Student: Which surface of the target, a RelE/ParE family toxin from a type II toxin-antitoxin system, does this nanobody cover?

Target: MICLSDFMAYSLKYNEKAKQEIKKHCKKNKEMEKVIRRKLRQIIENPFYFKPLRKPMQNLRRVHILKSFVLVYSIQEKDKTVTVELFKHHDEVYKF

Starting nanobody: EVQLVESGGGLVQAGGSLRLSCVASGIDFGYNLSAWYRQPPGNERDWVATILSYRTDYADSVKGRFTVSRDNAKNTLYLQMNSLEPEDTATYYCWDFLKKIWGQGTLVTVSS

The predicted pose of the binder on its target:
């Protein structure tokens, strides 16, 4: 018997400001759009794969987008939801 | 100019309540990534609570007693502190993840 519940992808939500930043940068840079799509697919399939931030921010996780941007997300395990919390140049967020 | 201004501190008896405020100017709390920290006298600054878009997280020492919230219309972050204990005595600071700035702090003193 195969249990399918172990392979369900998470749902995706966005902080509104992060969504606006992603839209803005993706309009100017189609390579960024492709990379963000690929990373988000990876995240919703296994939200715990990428390393958490240092304490006390261990409920946030960070991925790099191209060389200079970071995408920060949180996980709501009860709801099986990933929320994109932040999308910014890494100089603006590297000191959590 | 970007500023965070904490207020609402004071002297309170153990078991009492206070609500702290952090008013932001020059930034928009609409990013929903903010935190409260505290610095007990003679000690390092400790994390208290974080507010994210759909999630709040608390240090174990304050869970069930403290509640973080935000009013975007007033550009203000709040910390409701209930059932205060002498160990909660500290200067309380708000922090903004994007601008990486601290406020000046507001002193809370809890007496027995």

Tutor: Numbering each chain sequentially, it covers the target's strand around E85 and L86, the helix carrying K17 and A18, the loop around M57, and the tail near V93. All structures and changes in binding here are computed, and none has been checked by measurement.

Student: Take Y31->R + D57->Y. In CDR1, Y31 lies against target K17, A18, L86 and K88, with a backbone hydrogen bond to N15. In CDR2, D57 hydrogen-bonds to target N59.

Tutor: Computed binding goes down sharply, and the variant has no reliable pose. Arginine may be unwelcome between two target lysines, but either replacement could be responsible.

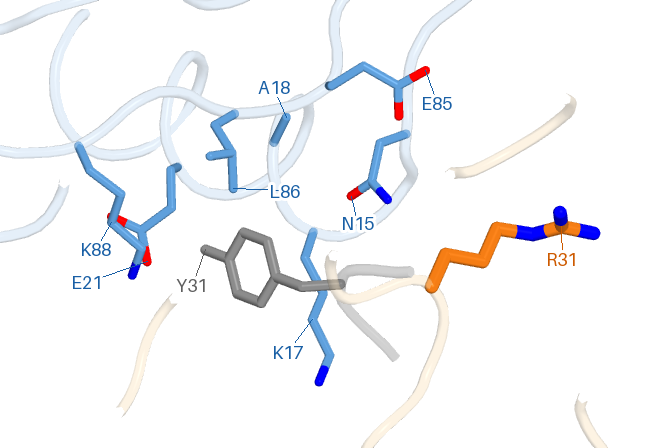
Y31->R near target K17, A18, L86 and K88, with the old side chain gray, the new one orange and target residues blue. Here and below, any dashes link polar atoms that lie close in one sampled model; the description keeps to bonds found in a majority of the models.

Student: What about L33->Y + Y54->S? L33 in CDR1 touches target E85 and L86, while Y54 in CDR2 rests on target K13 and T83.

Tutor: Computed binding goes down. Y33 reaches target M57 and L60, and S54 makes no lasting contact. Losing one ring or fitting in the other could explain it.

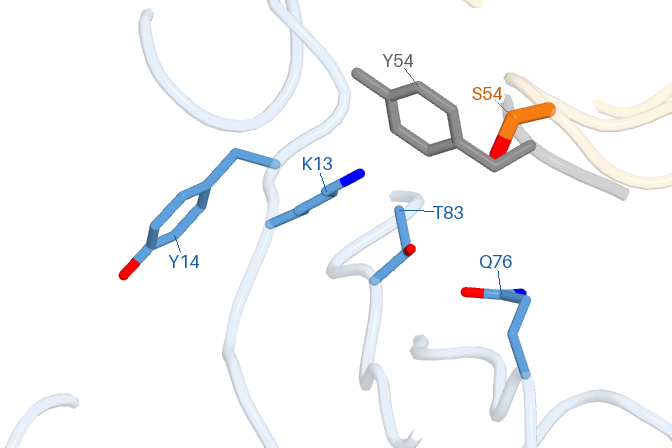
Y54->S beside target K13 and T83.

Student: In CDR3, W95 has no stable contact with the target, and K100 only grazes target Y94 and K95. What does W95->Q + K100->N do?

Tutor: Computed binding goes up a long way, so this becomes the parent that later replacements build on. Q95 still makes no stable contact, but N100 settles against target Y94, and binder L98 gains a backbone-to-backbone hydrogen bond with that residue. The loop may sit better against the target's tail, though the credit belongs to the pair.

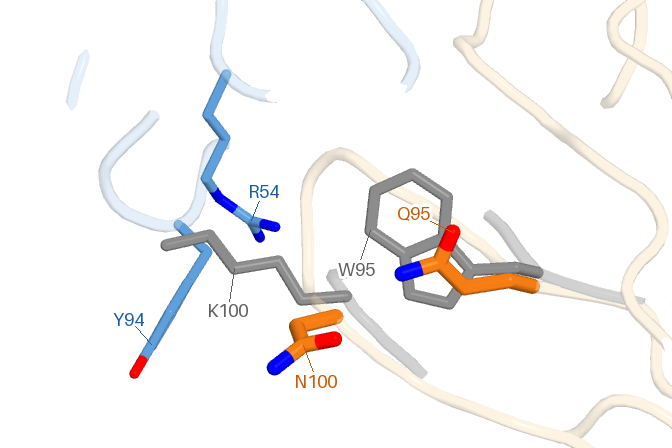
W95->Q + K100->N near target R54 and Y94, with the old binder laid onto the new pose.

Student: And F97->L? That CDR3 ring lies against target R54 and M57.

Tutor: Computed binding holds about level, and the parent stays. L97 only brushes target Y94 and F96, while binder K99 gains a hydrogen bond to the backbone of target E92. Gains elsewhere may offset the lost ring.

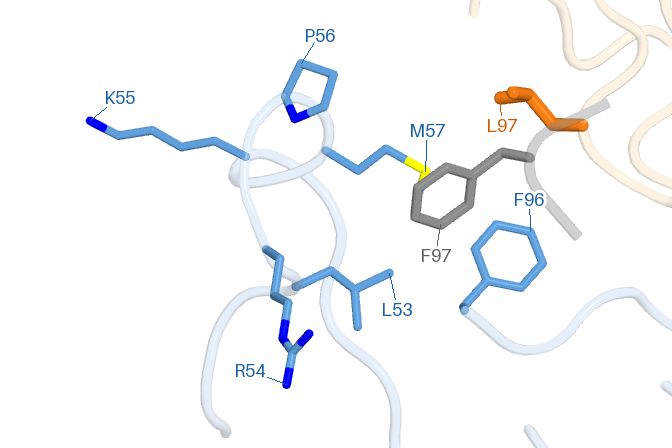
F97->L beside target R54, M57 and F96.

Student: Next is S53->A + L98->D. S53 in CDR2 hydrogen-bonds to target N15 and E85. L98 touches target L86, K88, V93 and F96, besides its backbone bond to Y94.

Tutor: The pair sends computed binding down, and the pose moves. A53 keeps the backbone bond to target E85 but cannot make side-chain hydrogen bonds. D98 merely skims target K17 and K88. A charge probably suits that largely nonpolar patch poorly, although the lost hydroxyl may also count.

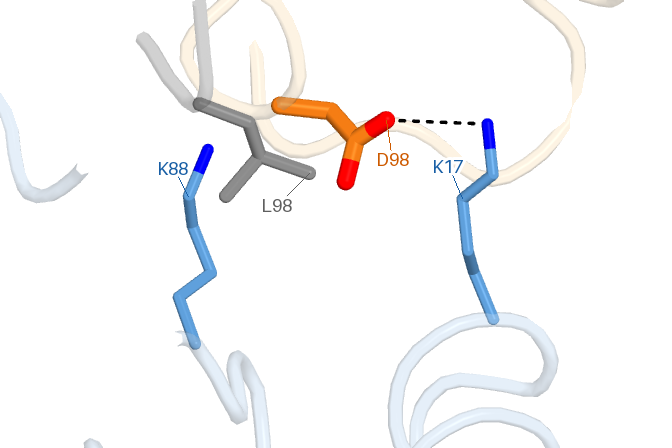
L98->D near target K17 and K88, with the old binder laid onto the new pose.

Student: How does Y31->Q fare? In this parent, Y31 touches target N15, K17, A18, E21, L86 and K88, and hydrogen-bonds to the backbone of F87.

Tutor: Down goes computed binding. Q31 is left with target K17 and a backbone bond to N15. Glutamine apparently cannot span helix and strand as the broad ring and its hydroxyl do.

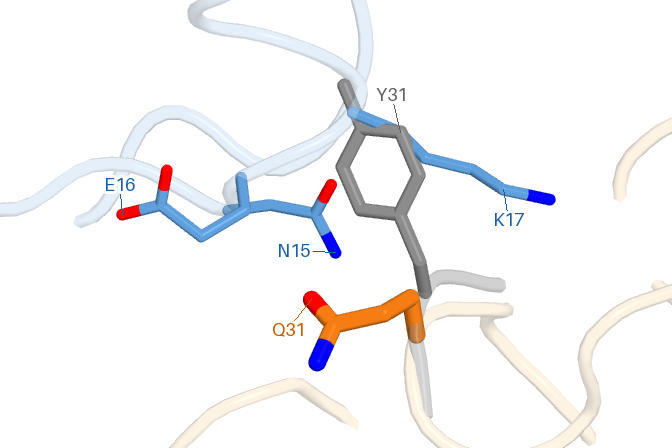
Y31->Q beside target N15, E16 and K17, with the old binder laid onto the new pose.

Student: Then Y31->E, putting a negative charge where the ring meets target K17 and K88?

Tutor: Computed binding goes down steeply. E31 touches only target K17, with no salt bridge. The likely cost is losing the ring's coverage while bringing in a charge that prefers water.

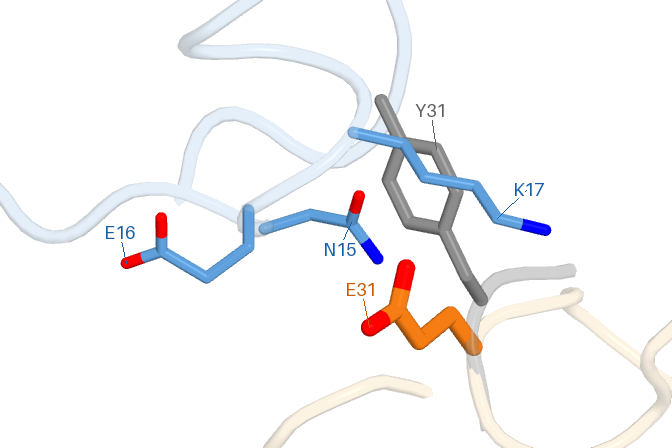
Y31->E beside target N15, E16 and K17, with the old binder laid onto the new pose.

Student: K99 in CDR3 makes only glancing contact with target E92 and Y94. What happens with K99->I?

Tutor: Computed binding goes down by a wide margin. I99 finds no lasting partner, and neighboring L98 loses target V93 and F96. Such light contacts hardly explain the size of the drop; perhaps the branched side chain disturbs the loop, or the charge near target E92 matters.

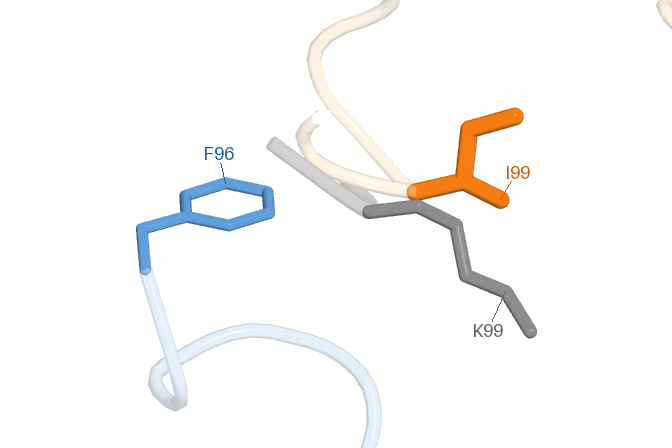
K99->I near target F96, with the old binder laid onto the new pose.

Student: What about S53->N, at the serine that hydrogen-bonds to target N15 and E85?

Tutor: Computed binding goes up, and this variant is the new parent. N53 gives up target N15 but bonds to both the side chain and backbone of E85. Binder L52 now touches E85 too, and Y31 gains a backbone bond to target K88. The longer amide may seat the binder better along the strand.

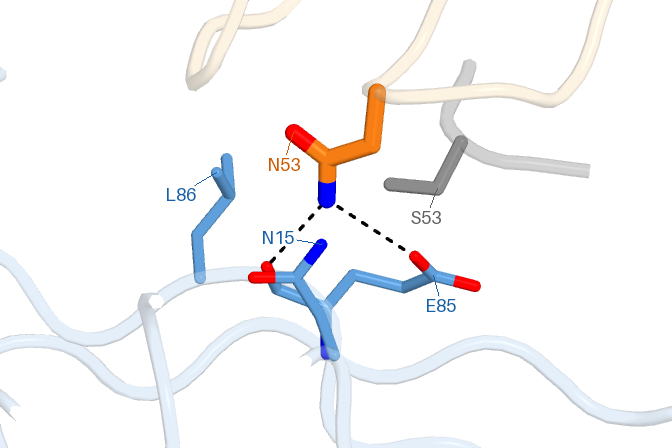
S53->N beside target N15, E85 and L86, with the old binder laid onto the new pose.

Student: Now L98->A + K99->N. L98 touches target L86, K88 and V93 and pairs backbones with Y94, while K99 rests on target E92.

Tutor: With these, computed binding goes down heavily, and no dependable pose emerges. Alanine removes most of a nonpolar contact and asparagine removes a charge near a glutamate, so either could hurt.

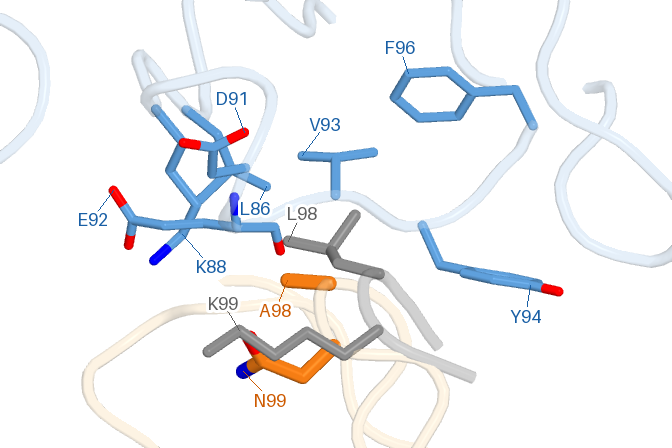
L98->A + K99->N near target L86, K88, E92 and V93, with the variant laid onto the earlier design's pose.

Student: And Y31->V + L98->W? Both original residues touch target L86 and K88, and Y31 also reaches K17, A18 and the F87 backbone.

Tutor: Computed binding goes far down, leaving the binder's placement uncertain. Valine probably cannot cover the tyrosine's site, and tryptophan may crowd the leucine's, but their effects cannot be separated.

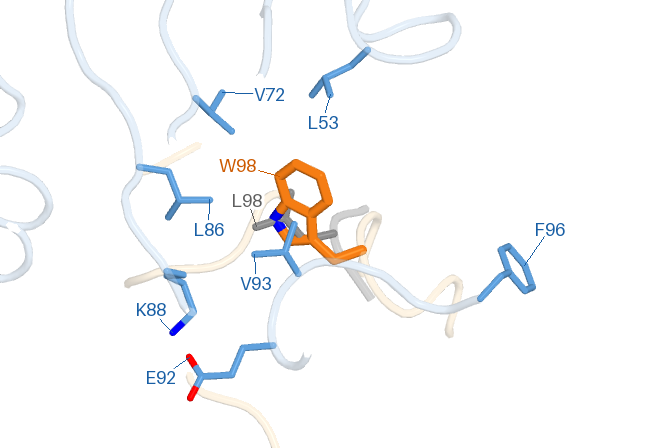
L98->W among target V72, L86, K88, V93 and F96.

Student: L52 in CDR2 nestles against target L60, E85 and L86. What does L52->M do?

Tutor: It takes computed binding down sharply, with no trustworthy pose to inspect. Methionine is also nonpolar, but longer and more flexible, so this site may need leucine's compact, branched shape.

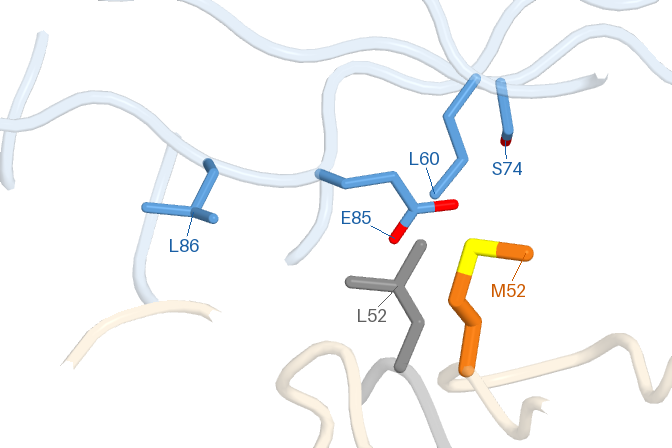
L52->M beside target L60, S74, E85 and L86.

Student: Consider N53->S + L98->F. N53 has its hydrogen bonds to target E85, and L98 sits against target L86, K88 and V93.

Tutor: Computed binding goes down, and the binder shifts. F98 meets target V72, L86 and F96 and keeps the backbone bond to Y94. S53 regains target N15, while binder L52 loses target E85 and L86. Returning to serine undoes an earlier gain, so phenylalanine need not be the cause.

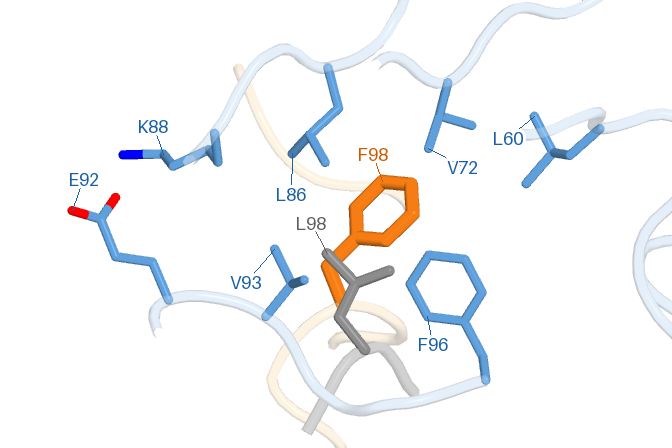
L98->F among target V72, L86, V93 and F96.

Student: What about L33->Y alone? The leucine now touches target M57 and L60.

Tutor: Computed binding goes down a great deal, and the complex cannot be modelled with confidence. The ring may be too bulky here. That fits the earlier variant containing it, although that one, on a different parent, kept a pose.

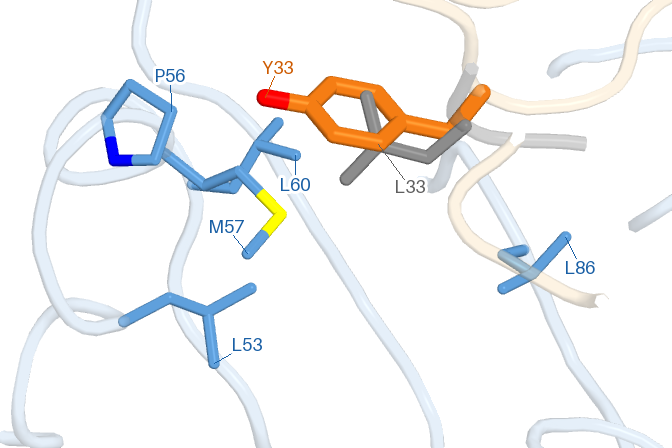
L33->Y near target L53, M57, L60 and L86.

Student: And the smaller L33->V, at that same contact with target M57 and L60?

Tutor: Here too computed binding goes down steeply. V33 touches target L53 instead, and binder F97 loses its backbone bond to target R54. With both larger and smaller residues faring poorly, leucine's length and shape seem to matter.

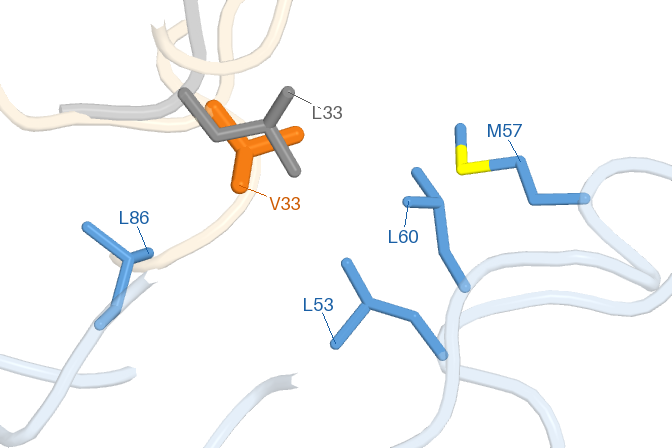
L33->V near target L53, M57 and L60.

Student: Next, R55->H + N100->W. R55 in CDR2 touches target Q76, hydrogen-bonds to T83 and forms a salt bridge with E85. N100 lies against target Y94.

Tutor: The result is a large step down in computed binding, without a credible pose. Histidine is shorter and mostly uncharged, so it probably loses the salt bridge, and tryptophan may crowd the target's tail. Neither is tested alone.

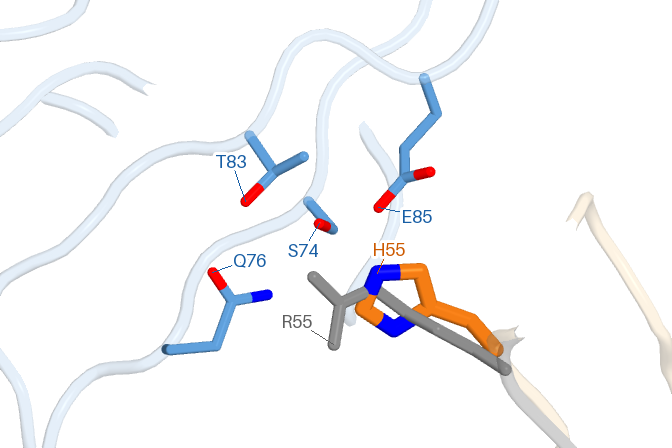
R55->H beside target Q76, T83 and E85.

Student: What about Y31->G + F97->K? Y31 spans target K17, A18, L86, F87 and K88. F97 covers target L53, R54 and M57, with a backbone bond to R54.

Tutor: Computed binding goes down. G31 scarcely reaches target K17 and L86, and K97 keeps only target M57. Losing two rings plausibly costs contact area, though the contacts don't explain why the drop is milder than with glutamate at 31.

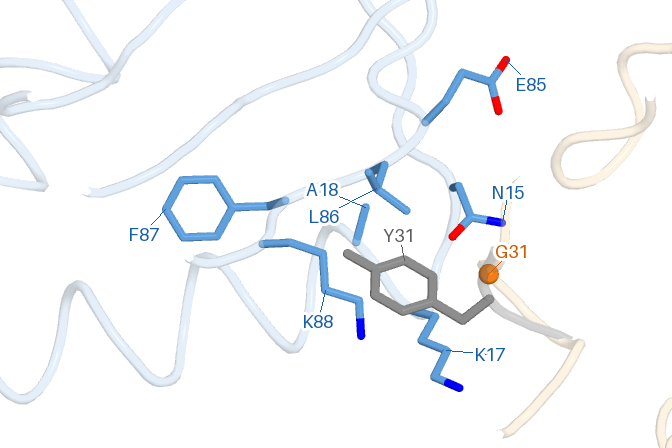
Y31->G near target K17, A18, L86 and K88.

Student: And F97->Y, adding only a hydroxyl to the ring against target L53, R54 and M57?

Tutor: That brings computed binding down. Y97 still touches target L53 and M57 and hydrogen-bonds to the R54 backbone, but no longer rests against R54. Since leucine is tolerated in an earlier parent, the site may prefer a wholly nonpolar side chain.

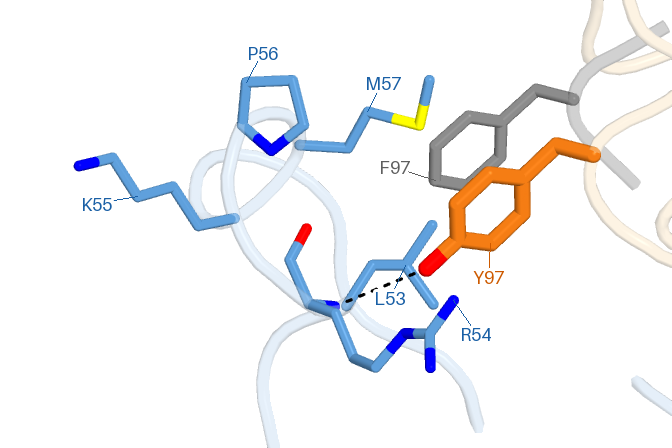
F97->Y beside target L53, R54 and M57.

Student: Take N53->S + N100->D, where N53 bonds to target E85 and N100 touches target Y94.

Tutor: Computed binding goes down sharply. D100 keeps target Y94 and adds a salt bridge to target K95, and S53 bonds to target N15 and E85. However, binder Y31 loses its backbone bond to target K88, and L52 loses target L86. The new salt bridge apparently cannot offset the costs, which may come from both replacements.

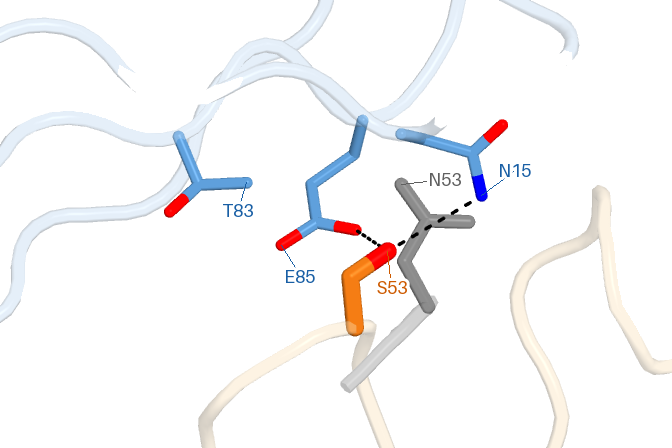
N53->S beside target N15, T83 and E85, with the old binder laid onto the new pose.

Student: Which design comes out best overall?

Tutor: The one carrying S53->N + W95->Q + K100->N. Its computed binding is far above the start's, and its interface is modelled with confidence.

Final nanobody: EVQLVESGGGLVQAGGSLRLSCVASGIDFGYNLSAWYRQPPGNERDWVATILNYRTDYADSVKGRFTVSRDNAKNTLYLQMNSLEPEDTATYYCQDFLKNIWGQGTLVTVSS

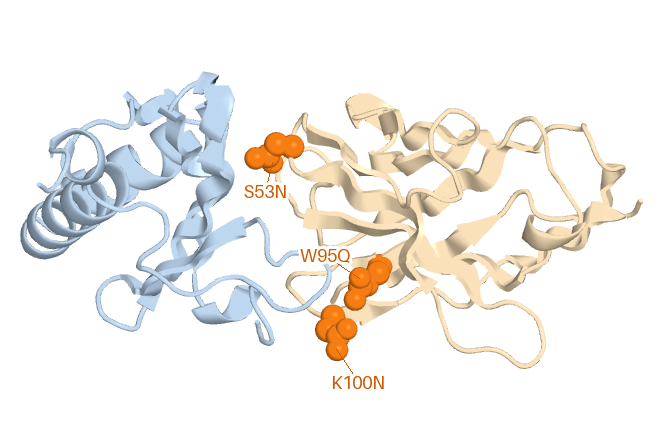
The final complex, with the target pale blue, the binder pale orange and side chains that differ from the start as orange spheres.

Student: So what does this target want from a binder?

Tutor: The predictions favor tyrosine at binder position 31, spanning the target's helix and strand, and leucines at 33 and 52 against the nonpolar surface around target L60. At target E85 they favor asparagine at 53 for hydrogen bonds and, less certainly, arginine at 55 for a salt bridge.

In CDR3 they favor a nonpolar residue at 97, with phenylalanine covering target M57, and lysine at 99 near target E92. Leucine at 98, against target L86 and V93, and the pairing of Q95 with N100 are also favored, though only on evidence from combined replacements. Avoid shrinking or charging position 31, reshaping the leucines at 33 and 52, adding a hydroxyl at 97 or putting isoleucine at 99.